# Antibody Fv variants against a WXG100 family type VII secretion target

The target is a bacterial WXG100 family type VII secretion target protein.

Target sequence: MSQAIVDPAELRRFANNLRKFNQELEERMGALSAQLHALSATWRDQEHKKFVEDFEEQTKAIARYVESTNDHAPFLLRKADRIDEYLQQR

Starting Fv, numbered sequentially along each chain: VH: QVELVQSGAEVKKPGESLKISCKGSGYTFPFFYIGWVRQAPGKGLEWMGIIHELLDDLRYSPSFQGQVTISADKSISTAYLQWSSLKASDTAMYYCARSTYLVKPTNLKYWGQGTLVTVSS VL: DIALTQPASVSGSPGQSITISCTGTSSPEFELEELSWYQQHPGKAPKLMIYQVDKRNSGVSNRFSGSKSGNTASLTISGLQAEDEADYYCSSTAYSTKVLVFGGGTKLTVL

Predicted complex (target, then binder):
């Protein structure tokens, strides 16, 4: 019985890349939030109010994405560990 | 500049209520966790709970569940920690802290100055 | 029981290197990849030193470094100086419960 067994090193590489992507996304969203906060000190018209509301909704959606995918990386790492255990049993 | 300013020290008697505050400035308040951390005299740090307004995430450490209320008012960028009936064992320093990132609460880069609560007869 | 275990105290002489350990229970497991270290001088709020195991917070000296192996994270301070005398706490989250935990703290004495 020969099945394709995913390479645990490649699973770990992908999980680590996913964590890195999520980290960078959070950092860039944080930087944009800080820039908008500073801009809001002097920009206060109706267009600013609408823009801030839209930005908050978009930020919430991205934060939800990051929250969800942060749960995926530990899952992939645990899967790689189980594959290693299986391969060690032979 | 991100800053967290806490309300002043409190001296209370057992059975009294108390609400202490943590006002954030220099950032978009609802976007980050605010955590509350207790330090009893001569003791270590204890997580009490965390709140995230944007994500509607409010979690308590098991040992503080039902013991305190954590809340926030984003219109004034302020988080609160509240007791309905203080005990002498609530005597401690209480810190608020803001997360570094949007969804990772354990990286507390910004700290308030602390609020000392003394509960004695 | 969900715990991060640190030694109660560690000491070293100026110029030496010291290491403070933080060991998580194996059931439940901790997210050590998200482990942070805090320094606290007497009467002051804690200061974030290291996050995500080995990343230094801005303004933190490169004398401070972090690592992990298995269920143990380590904070290493090289070139020990008098101002490093403080309490040090690790913090992380248990995987399945998402419970936030501080270690018991380590008092560093510089002789």
């Amino acid at each position: 019985m020969s099945q394709a067994i995913v390479d645990p090193a490649e699973l770990r590489r992908f999980a680590n890349n996913l964590r890195k992507f999520n980290q960078e996304l959070e950092e860039r969203m944080g930087a944009l939030s800080a820039q908008l906060h500073a801009l809001s000190a002097t920009w206060r018209d109706q267009e600013h109010k609408k823009f801030v509301e839209d930005f908050e909704e978009q930020t919430k959606a991205i934060a939800r994405y990051v929250e969800s995918t942060n749960d995926h990386a530990p899952f992939l790492l645990r899967k790689a560990d189980r594959i290693d255990e299986y391969l060690q049993q032979r | 500049q991100v800053e967290l300013v806490q309300s002043g020290a409190e001296v209370k008697k057992p059975g009294e209520s108390l609400k202490i505050s943590c006002k954030g400035s220099g950032y978009t308040f609802p976007f980050f966790y605010i955590g509350w951390v207790r330090q009893a005299p001569g003791k270590g740090l204890e997580w009490m709970g965390i709140i995230h307004e944007l994500l509607d995430d409010l979690r308590y450490s098991p040992s503080f569940q039902g013991q305190v209320t954590i809340s926030a008012d984003k219109s004034i960028s302020t988080a609160y920690l509240q007791w309905s009936s203080l005990k002498a064992s609530d005597t401690a320093m209480y810190y608020c802290a803001r997360s570094t990132y949007l969804v990772k609460p354990t990286n507390l880069k910004y700290w308030g100055q602390g609020t000392l609560v003394t509960v004695s007869s | 029981d969900i715990a991060l275990t640190q030694p109660a105290s560690v000491s070293g002489s100026p110029g030496q290197s010291i290491t403070i350990s933080c060991t998580g229970t194996s059931s439940p497991e901790f997210e050590l990849e998200e482990l942070s270290w805090y320094q606290q001088h007497p009467g002051k709020a804690p200061k974030l030193m290291i996050y995500q195991v080995d990343k230094r917070n801005s303004g933190v000296s490169n004398r401070f470094s972090g690592s992990k192996s298995g269920n143990t994270a380590s904070l290493t301070i090289s070139g020990l100086q008098a101002e490093d005398e403080a309490d040090y706490y690790c913090s992380s989250t248990a995987y399945s419960t998402k419970v936030l935990v501080f270690g018991g703290g380590t008092k560093l004495t510089v002789l």

All structures and binding effects here are computed estimates that await experimental confirmation.

## Threonine in place of heavy-chain Lys104

Heavy-chain Lys104, in CDR-H3, hydrogen-bonds to target Gln23. With threonine in its place, the predicted hold on the target is tighter, and this mutant becomes the incumbent, the best design so far. Thr104 bonds to target Glu26 instead, while heavy-chain Tyr101 loses its contacts with Gln23. A short hydroxyl side chain probably suits the nearby carboxylate.

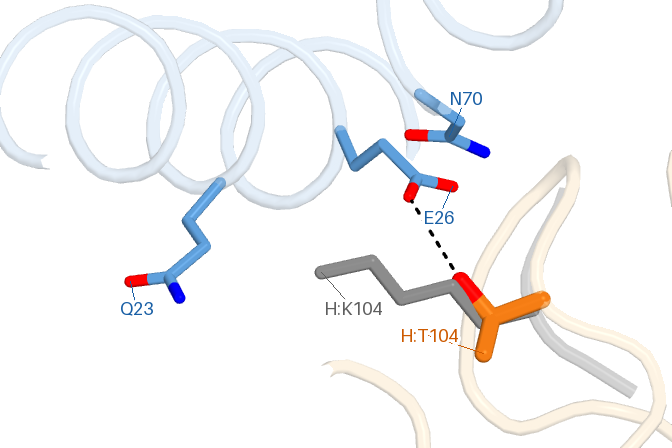
Threonine (orange) in place of heavy-chain Lys104 (gray), with target Gln23, Glu26 and Asn70 (blue). Here and below, any dashes link polar atoms that lie close in one sampled model; the description keeps to bonds found in a majority of the models.

## Threonine in place of heavy-chain Tyr27, asparagine in place of light-chain Gln52 and Lys55

Light-chain Gln52 packs against target Gln23 and hydrogen-bonds to it. Light-chain Lys55 only grazes that residue, as heavy-chain Tyr27 does target His37. Against the incumbent, modelled binding is judged worse. The shorter Asn52 scarcely reaches Gln23, which may contribute, although the three mutations cannot be separated.

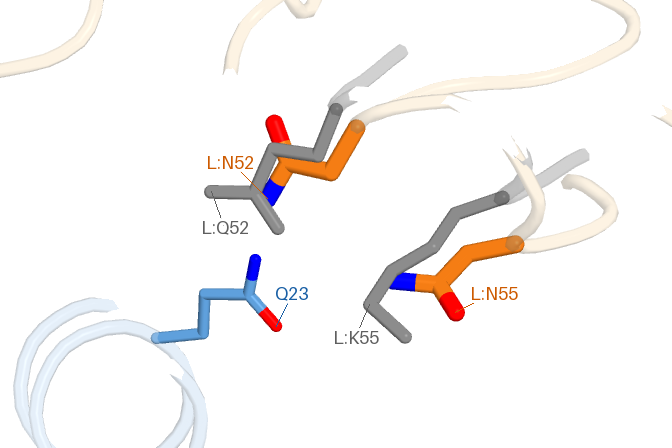
Asparagine in place of light-chain Gln52 and Lys55, with target Gln23.

## Tyrosine in place of heavy-chain Leu102, phenylalanine and leucine in place of light-chain Glu34 and Gln52

Heavy-chain Leu102 lies against target Glu26 and Met29, light-chain Glu34 brushes target Asn70, and light-chain Gln52 bonds to target Gln23. Together the mutations reduce predicted affinity. Tyr102 adds a hydrogen bond to target Thr59, but Leu52 cannot keep the one to Gln23. That loss or the added aromatic bulk could be responsible.

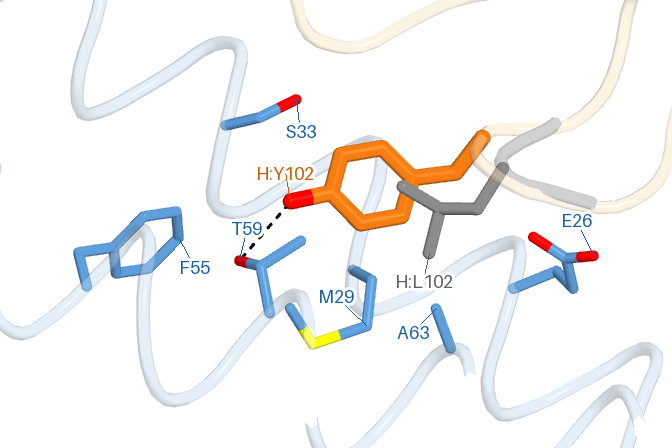
Tyrosine in place of heavy-chain Leu102, with target Glu26, Met29 and Thr59.

## Threonine in place of light-chain Tyr95

Light-chain Tyr95, in CDR-L3, rests on target Pro74 and Arg78. The predicted result is poorer binding. Threonine makes no lasting contact, suggesting that a broad ring is needed to reach this patch.

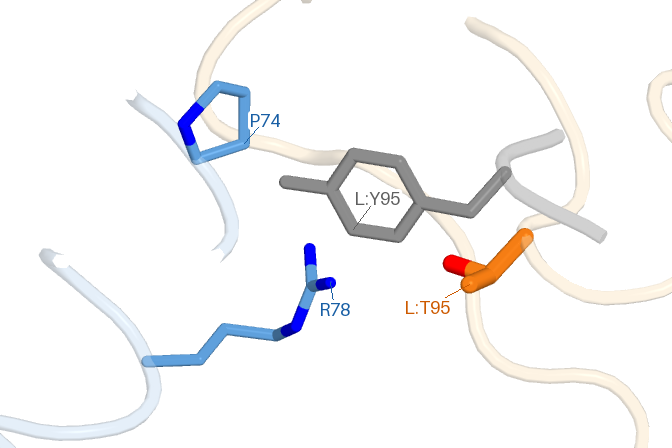
Threonine in place of light-chain Tyr95, with target Pro74 and Arg78.

## Isoleucine in place of heavy-chain Thr28, tyrosine in place of light-chain Glu33

Heavy-chain Thr28, in CDR-H1, skims target Ser33 and His37, while light-chain Glu33 forms a salt bridge with target Arg19. Computed binding is up, and both mutations are kept. Ile28 packs against target Ser33, Leu36 and His37, and Tyr33 stays against Arg19 without the charge pair. Added nonpolar contact plausibly outweighs the lost bridge, though neither mutation is tested alone.

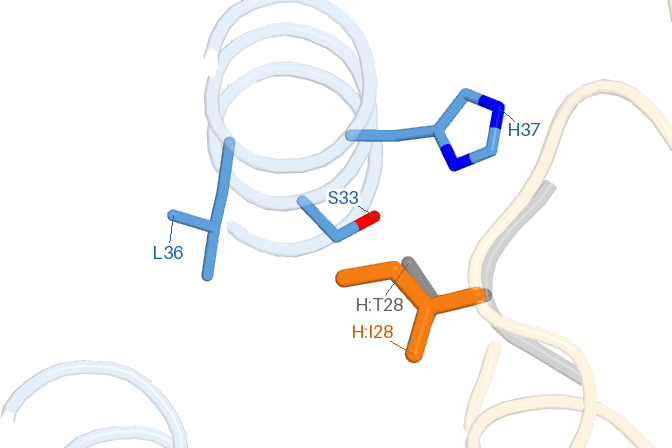
Isoleucine in place of heavy-chain Thr28, with target Ser33, Leu36 and His37.

## Arginine in place of heavy-chain Tyr33 and Tyr101, glutamate in place of light-chain Gln52

Heavy-chain Tyr101 leans on target Glu26, whereas heavy-chain Tyr33 and light-chain Gln52 hardly reach target Glu67 and Gln23, respectively. The modelled hold is tighter, and all three mutations enter the incumbent.

Arg33 forms a salt bridge with Glu67, as does the existing heavy-chain Arg59, and Arg101 forms one with Glu26. Glu52 packs against Gln23 but sits near the like charge of target Glu27. Pairing arginines with the target's acids is the likely benefit, although the gain belongs to the set.

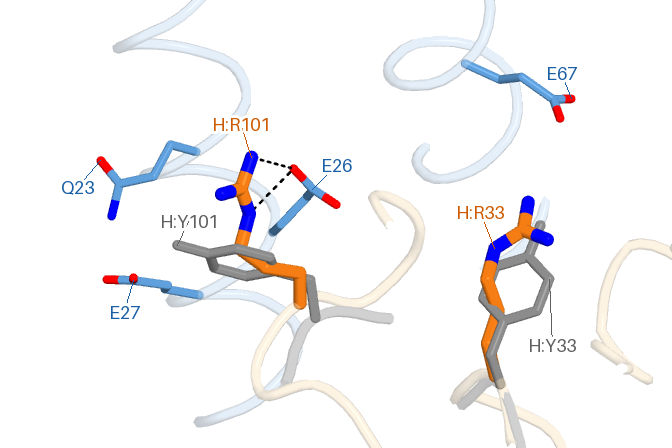
Arginine in place of heavy-chain Tyr33 and Tyr101, with target Gln23, Glu26, Glu27 and Glu67.

## Lysine in place of heavy-chain Leu102, glutamate in place of light-chain Leu32

Heavy-chain Leu102 now touches target Glu26, Thr59 and Ala63; light-chain Leu32 has no consistent partner. Predicted binding is judged far worse than the incumbent's. The complex cannot be modelled reliably, so a penalty for burying lysine's charge remains conjecture.

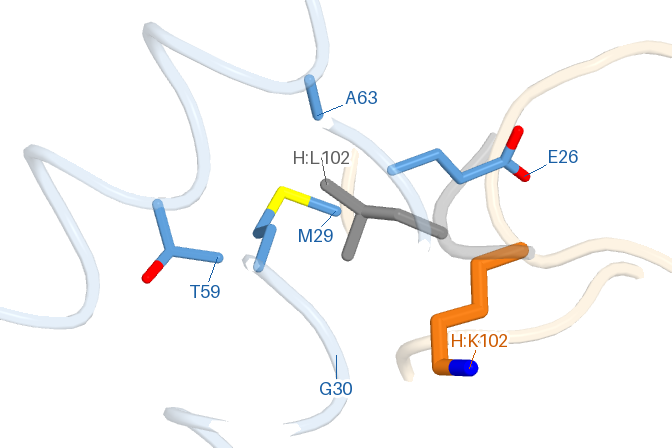
Lysine in place of heavy-chain Leu102, with target Glu26, Thr59 and Ala63.

## Phenylalanine in place of heavy-chain Leu54, serine in place of light-chain Tyr95

Heavy-chain Leu54, in CDR-H2, meets target Thr59 and Lys60, and light-chain Tyr95 now covers target Asn70 and Pro74. The pair greatly reduces expected affinity. Phe54 additionally reaches target Glu56, while Ser95 loses steady contact. The missing tyrosine ring probably matters again, but phenylalanine may share the cost.

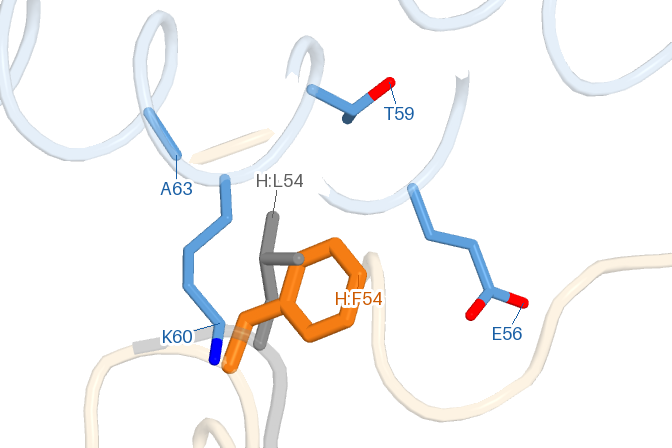
Phenylalanine in place of heavy-chain Leu54, with target Glu56, Thr59 and Lys60.

## Tryptophan in place of heavy-chain Leu54

Here the leucine against target Thr59 and Lys60 changes alone. The outcome is poorer predicted binding. Tryptophan keeps both contacts and adds target Glu56, so the contacts do not explain the decline.

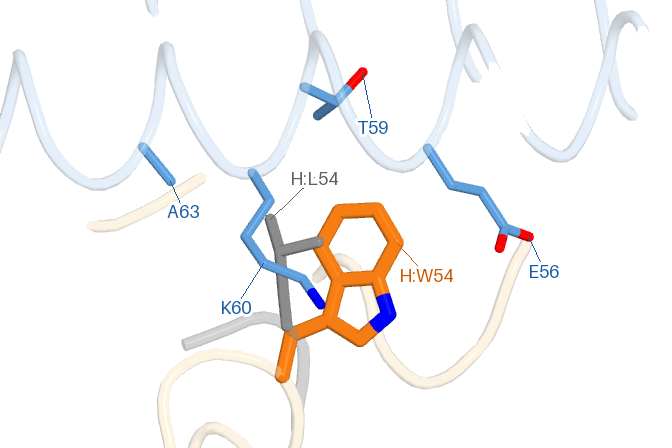
Tryptophan in place of heavy-chain Leu54, with target Glu56, Thr59 and Lys60.

## Tyrosine in place of heavy-chain Val103

Heavy-chain Val103 sits against target Ala63, Val66 and Glu67, its backbone bonded to target Glu26. Computed binding is down. Tyrosine keeps that bond and extends to target Thr59 and Ile62, but heavy-chain Phe31, Phe32 and Leu102 each give up some packing. The ring may displace its neighbours.

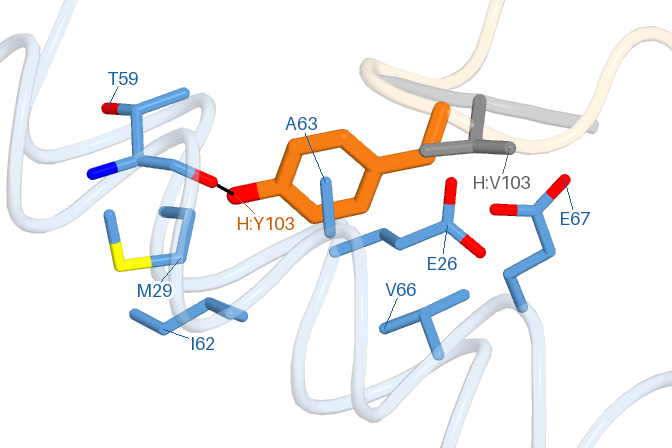
Tyrosine in place of heavy-chain Val103, with target Glu26, Thr59, Ile62, Ala63 and Val66.

## Glycine in place of heavy-chain Tyr27

Heavy-chain Tyr27 makes only glancing contact with target His37. With glycine, the predicted hold is far looser. Nearby contacts shift: heavy-chain Ile28, Phe31 and Phe32 leave target Ser33, Glu56 and Gly30, respectively. Tyrosine seems to support the shape of CDR-H1, which would also fit the earlier mutant carrying threonine here.

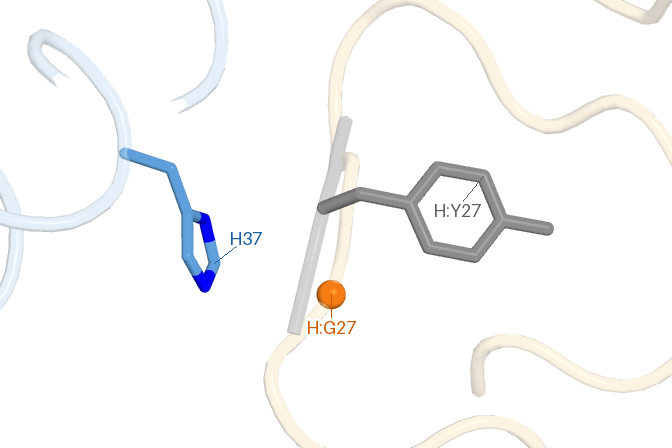
Glycine in place of heavy-chain Tyr27, with target His37.

## Phenylalanine and histidine in place of heavy-chain Ile28 and Arg101

Heavy-chain Ile28 touches target Ser33 and Leu36, while heavy-chain Arg101 lies along target Gln23 and pairs with target Glu26. Modelled binding is judged worse than the incumbent's. Phe28 adds target His37 and Val52, but the mostly uncharged histidine forms no salt bridge, a plausible source of the loss.

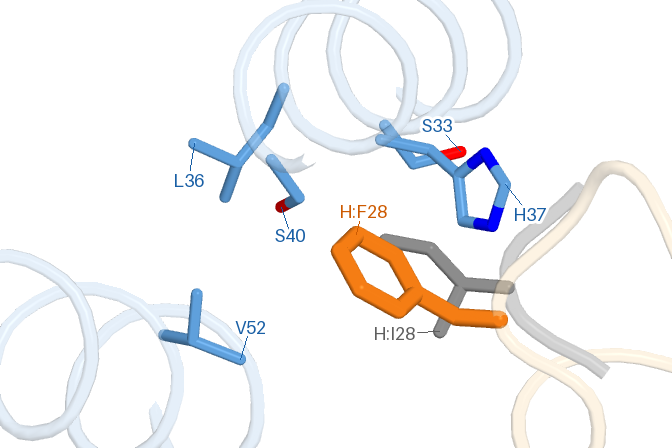
Phenylalanine in place of heavy-chain Ile28, with target Ser33, Leu36, His37 and Val52.

## Histidine in place of heavy-chain Phe31

Heavy-chain Phe31 nestles among target Ser33, Phe55, Glu56 and Thr59. The mutation is about neutral for predicted affinity, and the incumbent stands. Histidine retains Phe55 and Thr59 and hydrogen-bonds to Ser33, perhaps offsetting its reduced packing.

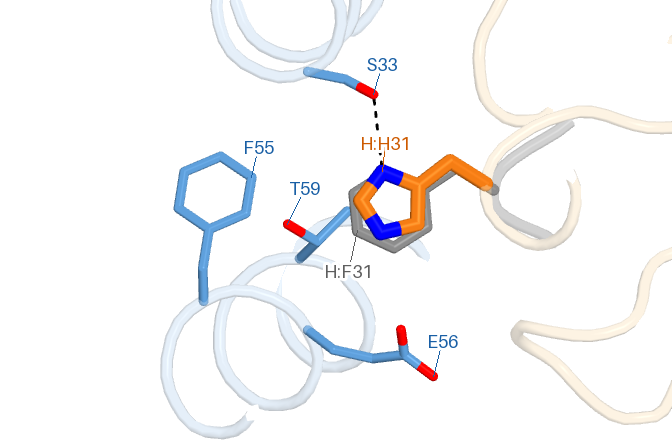
Histidine in place of heavy-chain Phe31, with target Ser33, Phe55, Glu56 and Thr59.

## Tryptophan in place of heavy-chain Arg101

The arginine that contacts target Gln23 and bridges to target Glu26 now changes alone. The prediction is much poorer binding. Tryptophan touches Glu26 without balancing its charge, and the bridge from heavy-chain Arg59 to target Glu67 also disappears. Alongside the tyrosine and histidine variants, this suggests a preference for positive charge here.

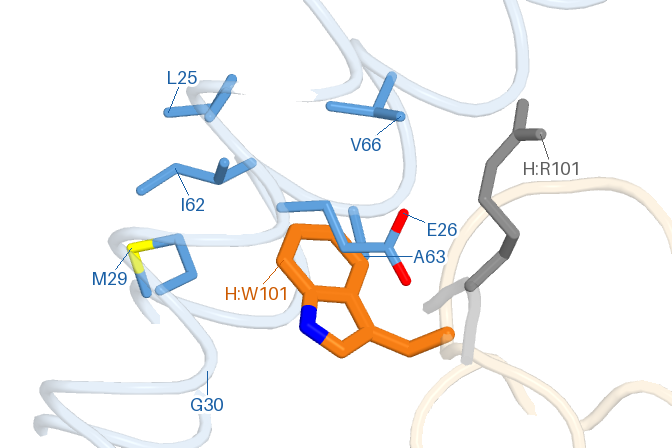
Tryptophan in place of heavy-chain Arg101, the old binder overlaid on the new pose, with target Leu25, Glu26 and Met29.

## Arginine in place of light-chain Glu52

Light-chain Glu52, in CDR-L2, rests on target Gln23 near the acidic target Glu27. Expected binding is essentially flat, so glutamate stays. Arginine keeps the packing and forms a salt bridge with Glu27; solvent exposure may make that pairing worth little.

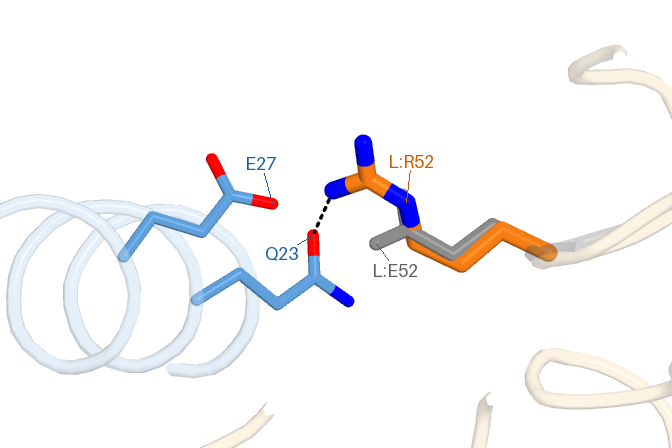
Arginine in place of light-chain Glu52, with target Gln23 and Glu27.

## Histidine in place of heavy-chain Leu55

Heavy-chain Leu55 covers target Ala63. With histidine, the computed hold is much looser. The ring retains Ala63 and adds target Arg64, so contacts alone give no explanation. A polar side chain may simply suit alanine's methyl group less well.

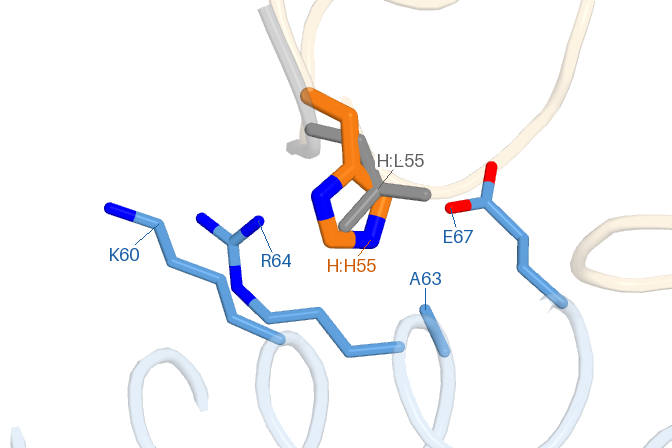
Histidine in place of heavy-chain Leu55, with target Ala63 and Arg64.

## Tyrosine in place of heavy-chain Phe31 and Val103, aspartate in place of light-chain Tyr95

Heavy-chain Phe31 and Val103 occupy the patches around target Phe55 and Val66, and light-chain Tyr95 meets target Asn70 and Pro74. Predicted binding is judged worse than the incumbent's. Tyr31 loses target Phe55 and Thr59, Tyr103 trades packing on target Glu67 for Glu26, and Asp95 finds no stable partner. Each could contribute.

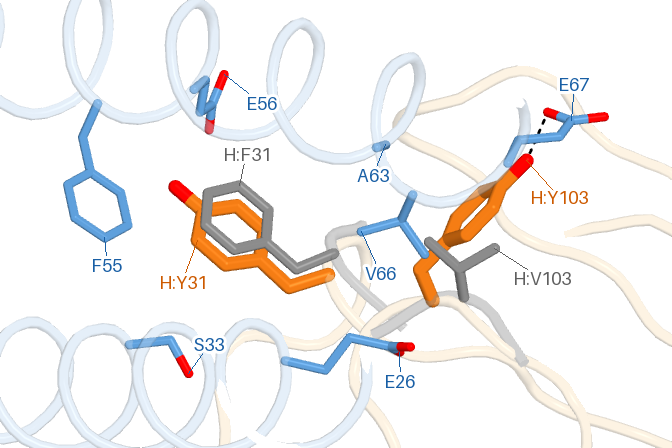
Tyrosine in place of heavy-chain Phe31 and Val103, with target Glu26, Ser33, Phe55 and Val66.

## The resulting design and the target's preferences

The best design carries heavy-chain Ile28, Arg33, Arg101 and Thr104 with light-chain Tyr33 and Glu52. Its predicted binding is far better than that of the starting Fv, and its interface is modelled with moderate confidence.

Final Fv: VH: QVELVQSGAEVKKPGESLKISCKGSGYIFPFFRIGWVRQAPGKGLEWMGIIHELLDDLRYSPSFQGQVTISADKSISTAYLQWSSLKASDTAMYYCARSTRLVTPTNLKYWGQGTLVTVSS VL: DIALTQPASVSGSPGQSITISCTGTSSPEFELYELSWYQQHPGKAPKLMIYEVDKRNSGVSNRFSGSKSGNTASLTISGLQAEDEADYYCSSTAYSTKVLVFGGGTKLTVL

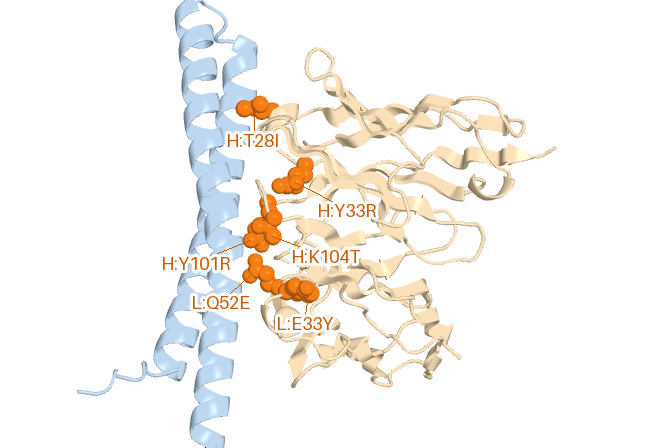
The final complex, with the target pale blue, the binder pale orange and side chains that differ from the start as orange spheres.

The predictions favor positive and hydrogen-bonding groups facing target Glu26 and Glu67. Heavy-chain Arg101 and Thr104 have support from single mutations, and heavy-chain Arg33 only from a combination. Along the helix bearing target Thr59, Ala63 and Val66, they favor aliphatic side chains: heavy-chain Leu54, Leu55, Val103 and, less certainly, Leu102. Heavy-chain Ile28 appears to suit target Leu36. Tyrosine is preferred at light-chain 95, against target Pro74, and at heavy-chain 27, probably for loop support. Heavy-chain 31 accepts phenylalanine or histidine, and light-chain 52 accepts either charge.

The predictions disfavor shrinking those two tyrosines or placing rings at heavy-chain 54, 55, 101 or 103, even where the larger side chain touches more of the target.